Engineer: The target is a bacterial HIT domain-containing protein, with this sequence: MTERREWMPRAEWDALVRGEGCPLCVEVAALESVNTYGHTIADLRLSRLRLASNQSVRGYCVLICSKHVREPYELSGKDRRAFFEEMMQAGQALESVFQSIKMNFEILGNAVPHLHCHIIPRYYGDRAPGLPIHPDEEVVHLTVEEYEQQVASIRSTL

The starting minibinder is: MKKFRAKIKFDGKSYAALLIFDDDEDDDDLITLYARFYNMKTGKAYVKNFKYDKKEIEKLSDEELKKKAIEAVKKALQ

The two are predicted to dock like this:
């Protein structure tokens, strides 16, 4: 289900852009590997790869930049290339583990202006042919053992 | 680049921090410490950057770098 959302107050948005109260800054600084949003698969050079708690799309992950920037072009050329390569590394690992037929990479950030990429495997016959999938439209949670197995499989393939 | 995570206690409060030493984007003789930290009770977050002489940083062990970064965060909290 989708409802029309309102933008947060402008001052709140501007504070998030500066990194104040940014939940993704909190996540990449966290010592714990599991939270309500997912399970840490790996810390790469410039990112943290998270297996999303919601697995309505099997293998859905989020790659979160370790540095707080709003847009990818705010990174230095060196760092921007590193982040892109880590997106590719993650996508290849997911394809290998889940045998997807396509990978969707979505850099959004309309709620949290901290660079992150949704990495969404697509399967033949899935629910949105020709269209992007909204992974939070439906909710599917796994067992603890299933999350652990998926994390281990993806991690070993990185 | 070197990344550290730390729990920092300052003035009775606890902060979680991500601390990154990396080459400076504009000056080949500098290293930048990118410090992101937040108050674990309130969730208030801070973004601070510090610059150091590369020669100073290159001589330090990982343990020394982490201590240096923690002290920089504590200074910023004062």
């Amino acid at each position: 289900m989708t409802e029309r959302r309102e933008w947060m107050p402008r001052a709140e948005w501007d504070a998030l852009v500066r990194g104040e109260g940014c939940p993704l800054c909190v996540e990449v600084a966290a010592l714990e590997s599991v939270n309500t949003y997912g399970h840490t698969i790996a810390d790469l050079r410039l990112s943290r790869l998270r297996l999303a708690s919601n697995q309505s799309v099997r293998g859905y992950c989020v790659l979160i930049c370790s540095k707080h920037v709003r847009e990818p072009y705010e990174l230095s050329g060196k760092d921007r290339r590193a982040f892109f390569e880590e997106m590719m590394q993650a996508g290849q690992a997911l394809e290998s583990v889940f045998q997807s037929i396509k990978m969707n990479f979505e850099i959004l950030g309309n709620a949290v202006p901290h660079l992150h990429c949704h990495i969404i495997p697509r399967y033949y016959g899935d629910r949105a042919p020709g269209l992007p999938i909204h992974p939070d439209e439906e909710v599917v949670h796994l067992t603890v053992e299933e999350y652990e197995q998926q994390v281990a499989s993806i991690r070993s393939t990185l | 680049m070197k990344k550290f995570r730390a729990k920092i206690k300052f003035d009775g409060k606890s902060y979680a921090a991500l601390l990154i030493f990396d080459d400076d984007e504009d000056d080949d003789d500098l290293i930048t410490l990118y410090a992101r930290f937040y108050n674990m009770k309130t969730g208030k977050a801070y973004v601070k950057n510090f610059k150091y002489d590369k020669k100073e940083i290159e001589k330090l062990s990982d343990e020394e770098l982490k201590k240096k970064a923690i002290e920089a965060v504590k200074k910023a909290l004062q």

Analyst: All the structures and outcomes here are computed by a structural model, and none has been verified by measurement.

Engineer: What happens with L33A and Y34I together, on the binder's third strand?

Analyst: The mutant underperforms the starting design in silico. Binder Tyr34 rests against target Lys67, while its neighbor Leu33 has no lasting contact with the target. After the swaps, the model cannot place the binder reliably. Losing the ring beside the lysine may matter, but so may shrinking Leu33, and the two effects cannot be separated. The starting design remains the running best.

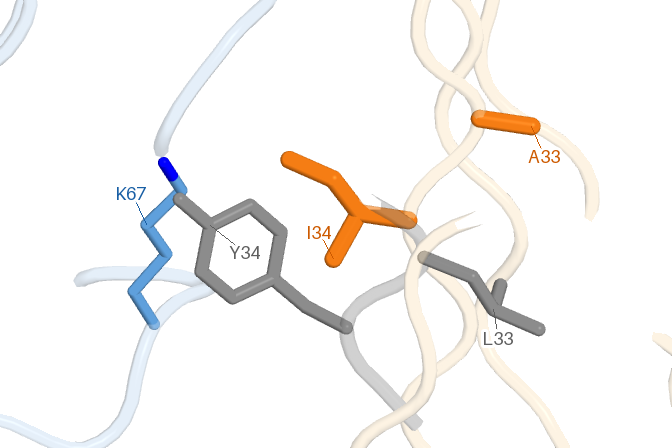
The Y34I and L33A swaps are shown with target Lys67, with old side chains in gray, new ones in orange and target residues in blue. These views use one predicted model apiece and draw its polar contacts as dashes; the text counts only contacts that most of the models share.

Engineer: How about D22R, in the loop after the second strand?

Analyst: It is disfavored by the calculation and is not kept. Binder Asp22 forms a salt bridge with target Lys67, though it also lies near the negative Asp79. Arginine might suit Asp79, but it would bring a positive charge up to Lys67. The mutant's binding mode is uncertain, which suggests the salt bridge is the more important consideration.

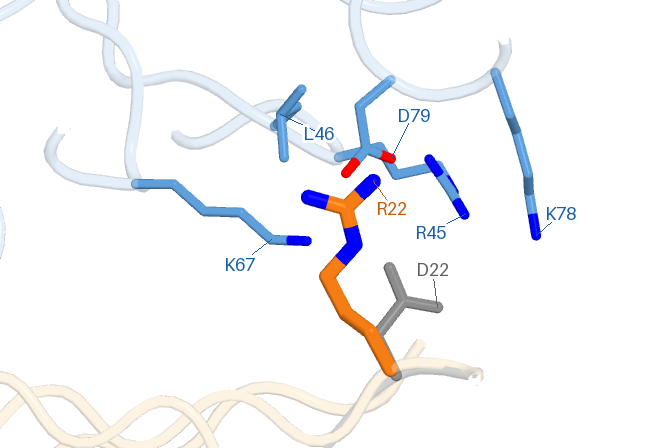
D22R is laid onto the earlier design's pose, with target Arg45, Lys67, Lys78 and Asp79.

Engineer: And K3L, on the first strand?

Analyst: That comes out behind in the prediction, so Lys3 stays. This binder lysine hydrogen-bonds to target Ser66 and to the backbone of Leu44 and Arg45. A leucine side chain cannot donate hydrogen bonds, which probably explains why the mutant has no well-defined placement.

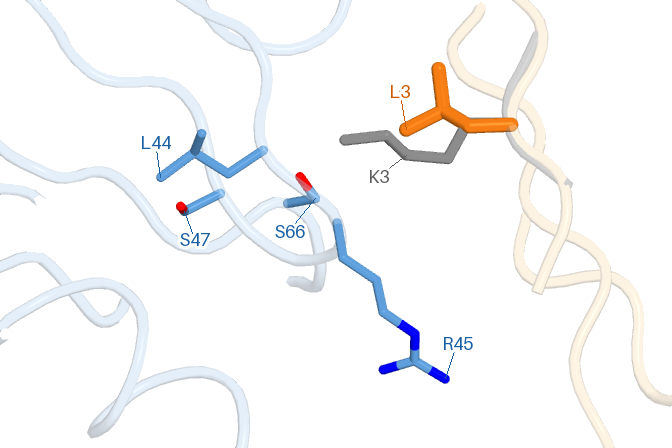
K3L is overlaid on the earlier design's pose, beside target Leu44, Arg45 and Ser66.

Engineer: What does R36Y do on the third strand?

Analyst: It outperforms the running best in silico by a wide margin. Binder Arg36 only leans on target His68, whereas tyrosine lies against both Lys67 and His68 and hydrogen-bonds to the His68 backbone. A neutral ring with a hydroxyl plausibly suits this lysine-bearing loop better than another positive charge.

Contacts appear elsewhere too. Binder Ala16 meets target Leu31, and binder Ala45 settles against target Gly21 with a hydrogen bond between their backbones. R36Y is carried forward.

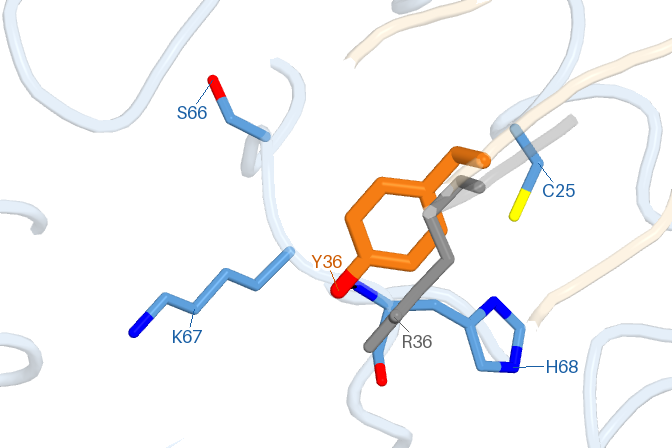
R36Y is shown with target Cys25, Ser66, Lys67 and His68.

Engineer: Suppose we reverse two charges, with R5E and E25K?

Analyst: The calculation strongly disfavors the pair, and the running best stands. On the first strand, binder Arg5 makes a salt bridge with target Asp43 and a hydrogen bond to the Val28 backbone. Glutamate would lose both, even if it suits the nearby target Arg48. Binder Glu25, in a loop, only grazes target Glu74 and Ser76. The mutant has no dependable pose, and R5E is the likelier cause, though it is not tested alone.

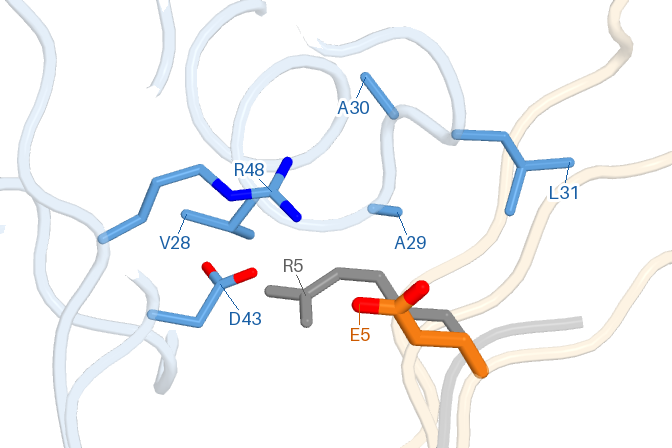
R5E is drawn among target Val28, Leu31, Asp43 and Arg48.

Engineer: What about L18E, on the second strand?

Analyst: It is expected to reduce affinity sharply and is set aside. Binder Leu18 nestles against Val28 and Ala29 of a target helix, and against Ser66. With glutamate, the model finds no convincing arrangement. Burying a charge on this largely nonpolar patch would mean stripping away its water with little in return.

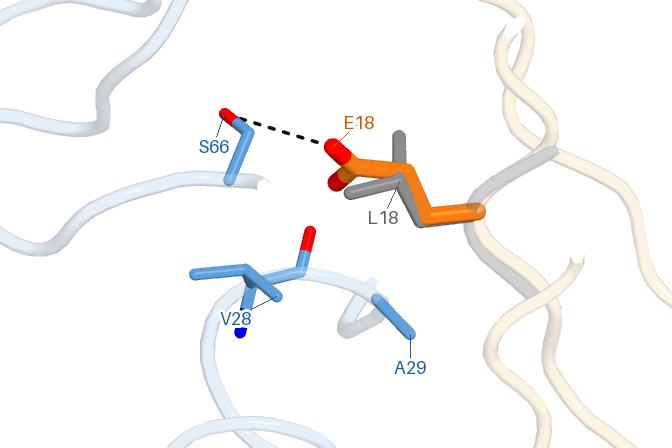
L18E is shown facing target Val28, Ala29 and Ser66.

Engineer: How does Y34H fare?

Analyst: It comes out about level in the prediction. Binder Tyr34 lies along target Lys67, and the smaller histidine only brushes it. The full tyrosine contact therefore seems dispensable, but the swap brings no gain and is not adopted.

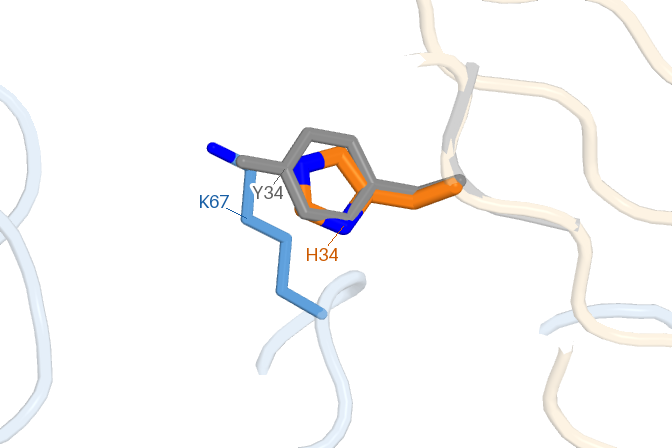
Y34H is shown next to target Lys67.

Engineer: And V47A, on the fourth strand?

Analyst: This one is favored by the calculation. Binder Val47 touches target Gly19 and His68, and alanine keeps only Gly19. Meanwhile, binder Tyr36 gains a contact with target Cys25. The smaller side chain may let the tyrosine settle more snugly, so giving up a contact need not be a cost. V47A joins R36Y in the running best.

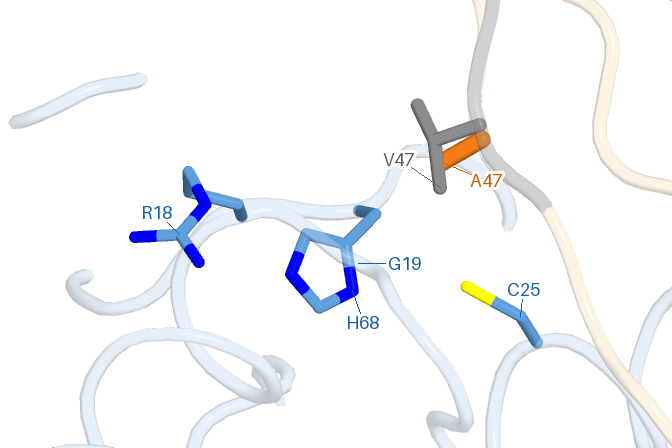
V47A is drawn with target Arg18, Gly19, Cys25 and His68.

Engineer: Does M1L, at the binder's N-terminus, change anything?

Analyst: It performs much like the running best in silico. Binder Met1 rests on target Arg45 and Leu46, while leucine reaches only Arg45. The Leu46 contact apparently contributes little, and methionine stays.

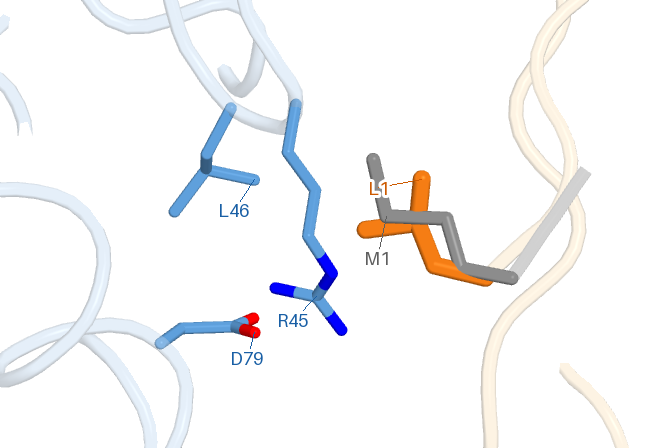
M1L is shown near target Arg45, Leu46 and Asp79.

Engineer: What does Y34H do now that Ala47 is in place?

Analyst: Again the calculation has no real preference. Histidine skims target Lys67 where tyrosine makes fuller contact, so the change at position 47 does not seem to alter this site's tolerance. The running best keeps Tyr34.

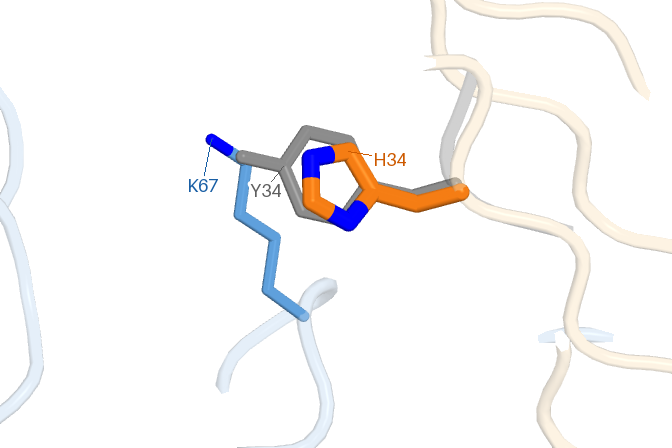
The Y34H swap appears alongside target Lys67.

Engineer: What about Y38L, further along the third strand?

Analyst: The mutant falls far behind in the prediction and is dropped. Binder Tyr38 spreads across target Val26, Ala29 and Ala30, and with leucine the docking becomes uncertain. Leucine is hydrophobic too, so the patch probably needs the reach and flat face of the ring.

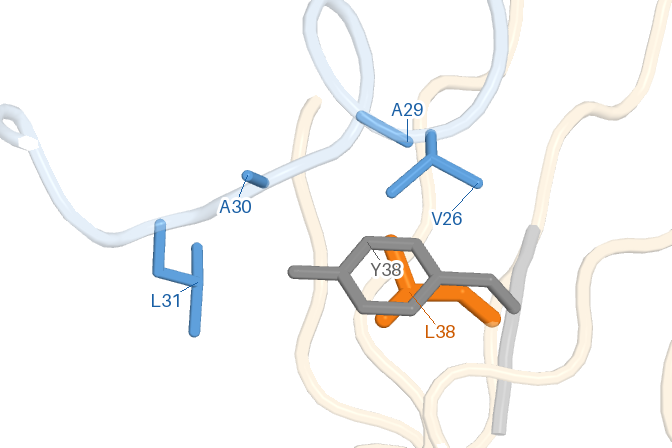
Y38L is shown against target Val26, Ala29, Ala30 and Leu31.

Engineer: And A16F, on the second strand?

Analyst: It underperforms heavily in silico, so Ala16 stays. That binder alanine sits against target Leu31, and the phenylalanine mutant cannot be positioned with any certainty. Although a ring could pair well with leucine, there is probably no room for one where a methyl group already reaches the target.

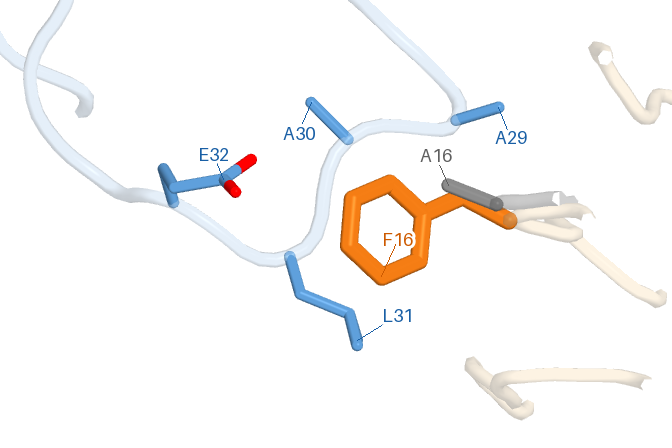
A16F is drawn with target Ala29, Ala30, Leu31 and Glu32.

Engineer: What if Y36R restores the original residue there?

Analyst: A large drop in affinity is predicted. Binder Tyr36 contacts target Cys25, Lys67 and His68 and hydrogen-bonds to the His68 backbone, while arginine retains only Cys25. This mirrors the earlier gain and supports the idea that the tyrosine anchors the binder to that loop. It stays in the running best.

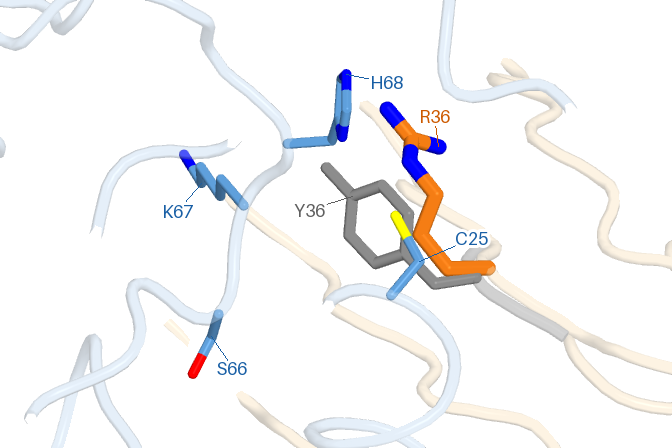
Y36R is shown beside target Cys25, Ser66, Lys67 and His68.

Engineer: How do K7R and E25D do together?

Analyst: They finish roughly even with the running best in the prediction, and neither is kept. Binder Lys7, on the first strand, leans on target Leu31, which arginine hardly reaches. Binder Glu25 now touches target Ser76 and hydrogen-bonds to its backbone, near the like-charged Asp79. The shorter aspartate only grazes Ser76, and binder Met1 also loses target Leu46. Both swaps preserve charge, and the weakened contacts appear to be secondary.

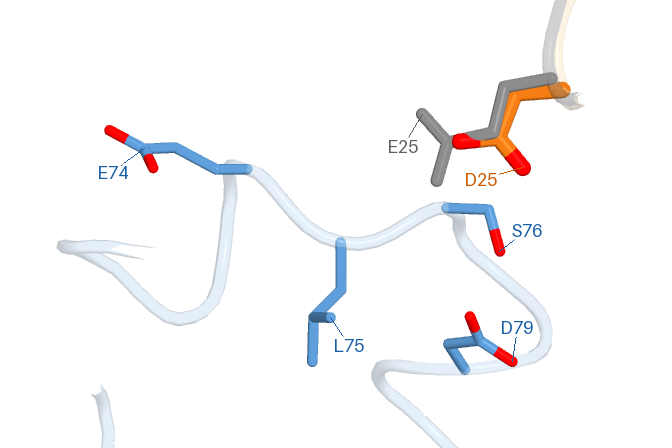
E25D is drawn with target Glu74, Leu75, Ser76 and Asp79.

Engineer: What about L18R with A47F?

Analyst: That combination is heavily disfavored by the calculation, leaving the running best unchanged. Binder Leu18 normally covers target Val28, Ala29 and Ser66, and binder Ala47 sits against target Gly19. The mutant has no reliable binding mode. Arginine puts a charge on the nonpolar patch, and phenylalanine adds bulk where trimming helps, so either could be responsible.

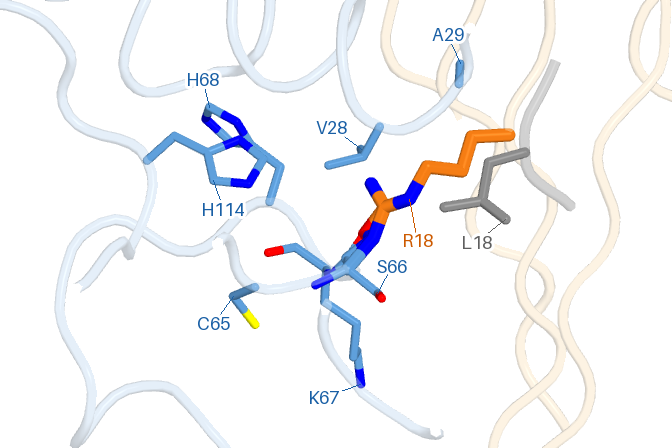
L18R is shown with target residues including Val28, Ala29, Ser66 and Lys67.

Engineer: And D29G combined with Y34H?

Analyst: The pair comes out ahead in the prediction, and both swaps are carried forward. Binder position 29 is in a loop and makes no steady contact with the target as either residue. His34 rests on target Lys67, as tyrosine does. Elsewhere, binder Asp23 picks up a salt bridge with target Arg45 and regains one with Lys78 that the starting design has.

Y34H alone is neutral, which points to D29G or to the combination. Glycine may let the acidic loop adjust toward those positive residues, but that is an inference.

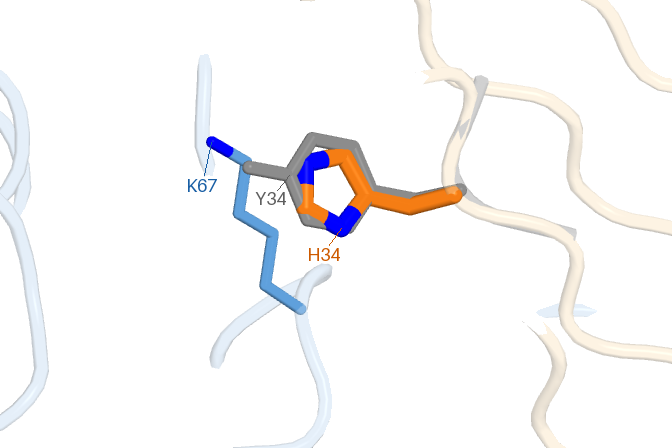
Y34H is pictured with target Lys67.

Engineer: What happens with L18G and H34T?

Analyst: This mutant badly underperforms the running best in silico and is discarded. Glycine removes the binder side chain covering target Val28, Ala29 and Ser66, and threonine replaces the ring beside target Lys67. No trustworthy pose emerges. Glycine can also destabilize a strand, but the blame cannot be assigned to one swap.

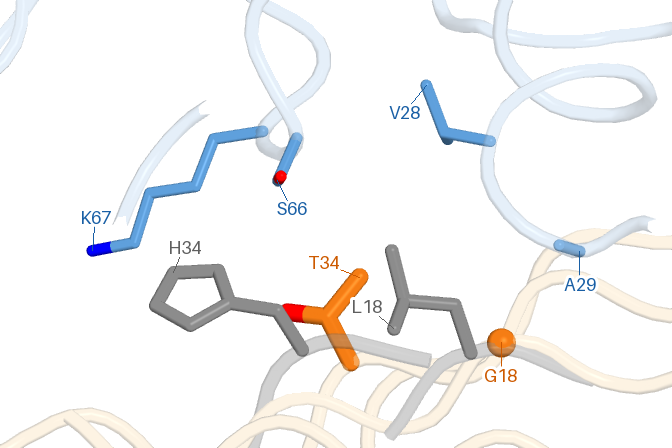
L18G and H34T are shown with target Val28, Ala29, Ser66 and Lys67.

Engineer: And L18G with D22Y?

Analyst: The calculation puts it far behind, so it is not retained either. Besides losing Leu18 from the nonpolar patch, the binder gives up the salt bridge between its Asp22 and target Lys67, and its placement becomes unclear. Both positions fare poorly in single swaps to other residues, so both losses may contribute.

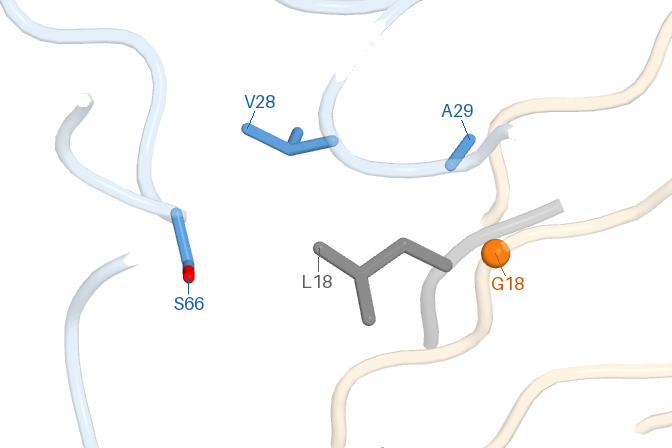
L18G is drawn opposite target Val28, Ala29 and Ser66.

Engineer: Which design is best overall?

Analyst: The one carrying D29G, Y34H, R36Y and V47A. It far outperforms the starting design in silico, and its interface is predicted with confidence.

Its sequence is: MKKFRAKIKFDGKSYAALLIFDDDEDDDGLITLHAYFYNMKTGKAYAKNFKYDKKEIEKLSDEELKKKAIEAVKKALQ

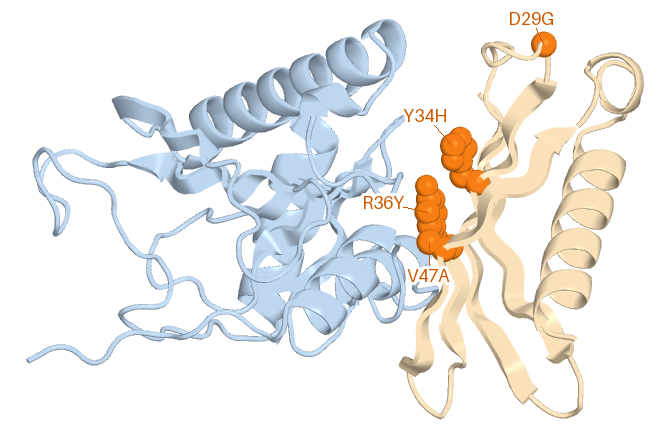
The final complex has the target in pale blue and the binder in pale orange, with side chains that differ from the start as orange spheres.

Engineer: So what does this target want from a binder?

Analyst: The predictions favor a binder sheet with closely fitted nonpolar and aromatic side chains. Binder Tyr36 is the best-supported choice, lying against target Cys25, Lys67 and His68 with a hydrogen bond to the His68 backbone. Binder Leu18 and Tyr38 cover the target's Val26, Val28, Ala29 and Ala30 between them. Small residues are preferred at binder positions 16 and 47, opposite target Leu31 and Gly19.

Around that core, the predictions favor matched polar partners. Binder Lys3 donates hydrogen bonds to the target backbone at Leu44 and Arg45, and binder Arg5 pairs with target Asp43. The binder's acidic Asp22, Asp23 and Asp24 meet target Lys67, Arg45 and Lys78, possibly helped by glycine at binder position 29. Position 34 accepts tyrosine or histidine, and positions 1, 7 and 25 tolerate the conservative swaps tried.

On the binder, the calculations argue against a charge at 18, bulk at 16, leucine at 3 or 38, and arginine at 22 or 36. Glycine at 18, a large ring at 47 and an acid at 5 also look risky, though that evidence comes only from paired swaps.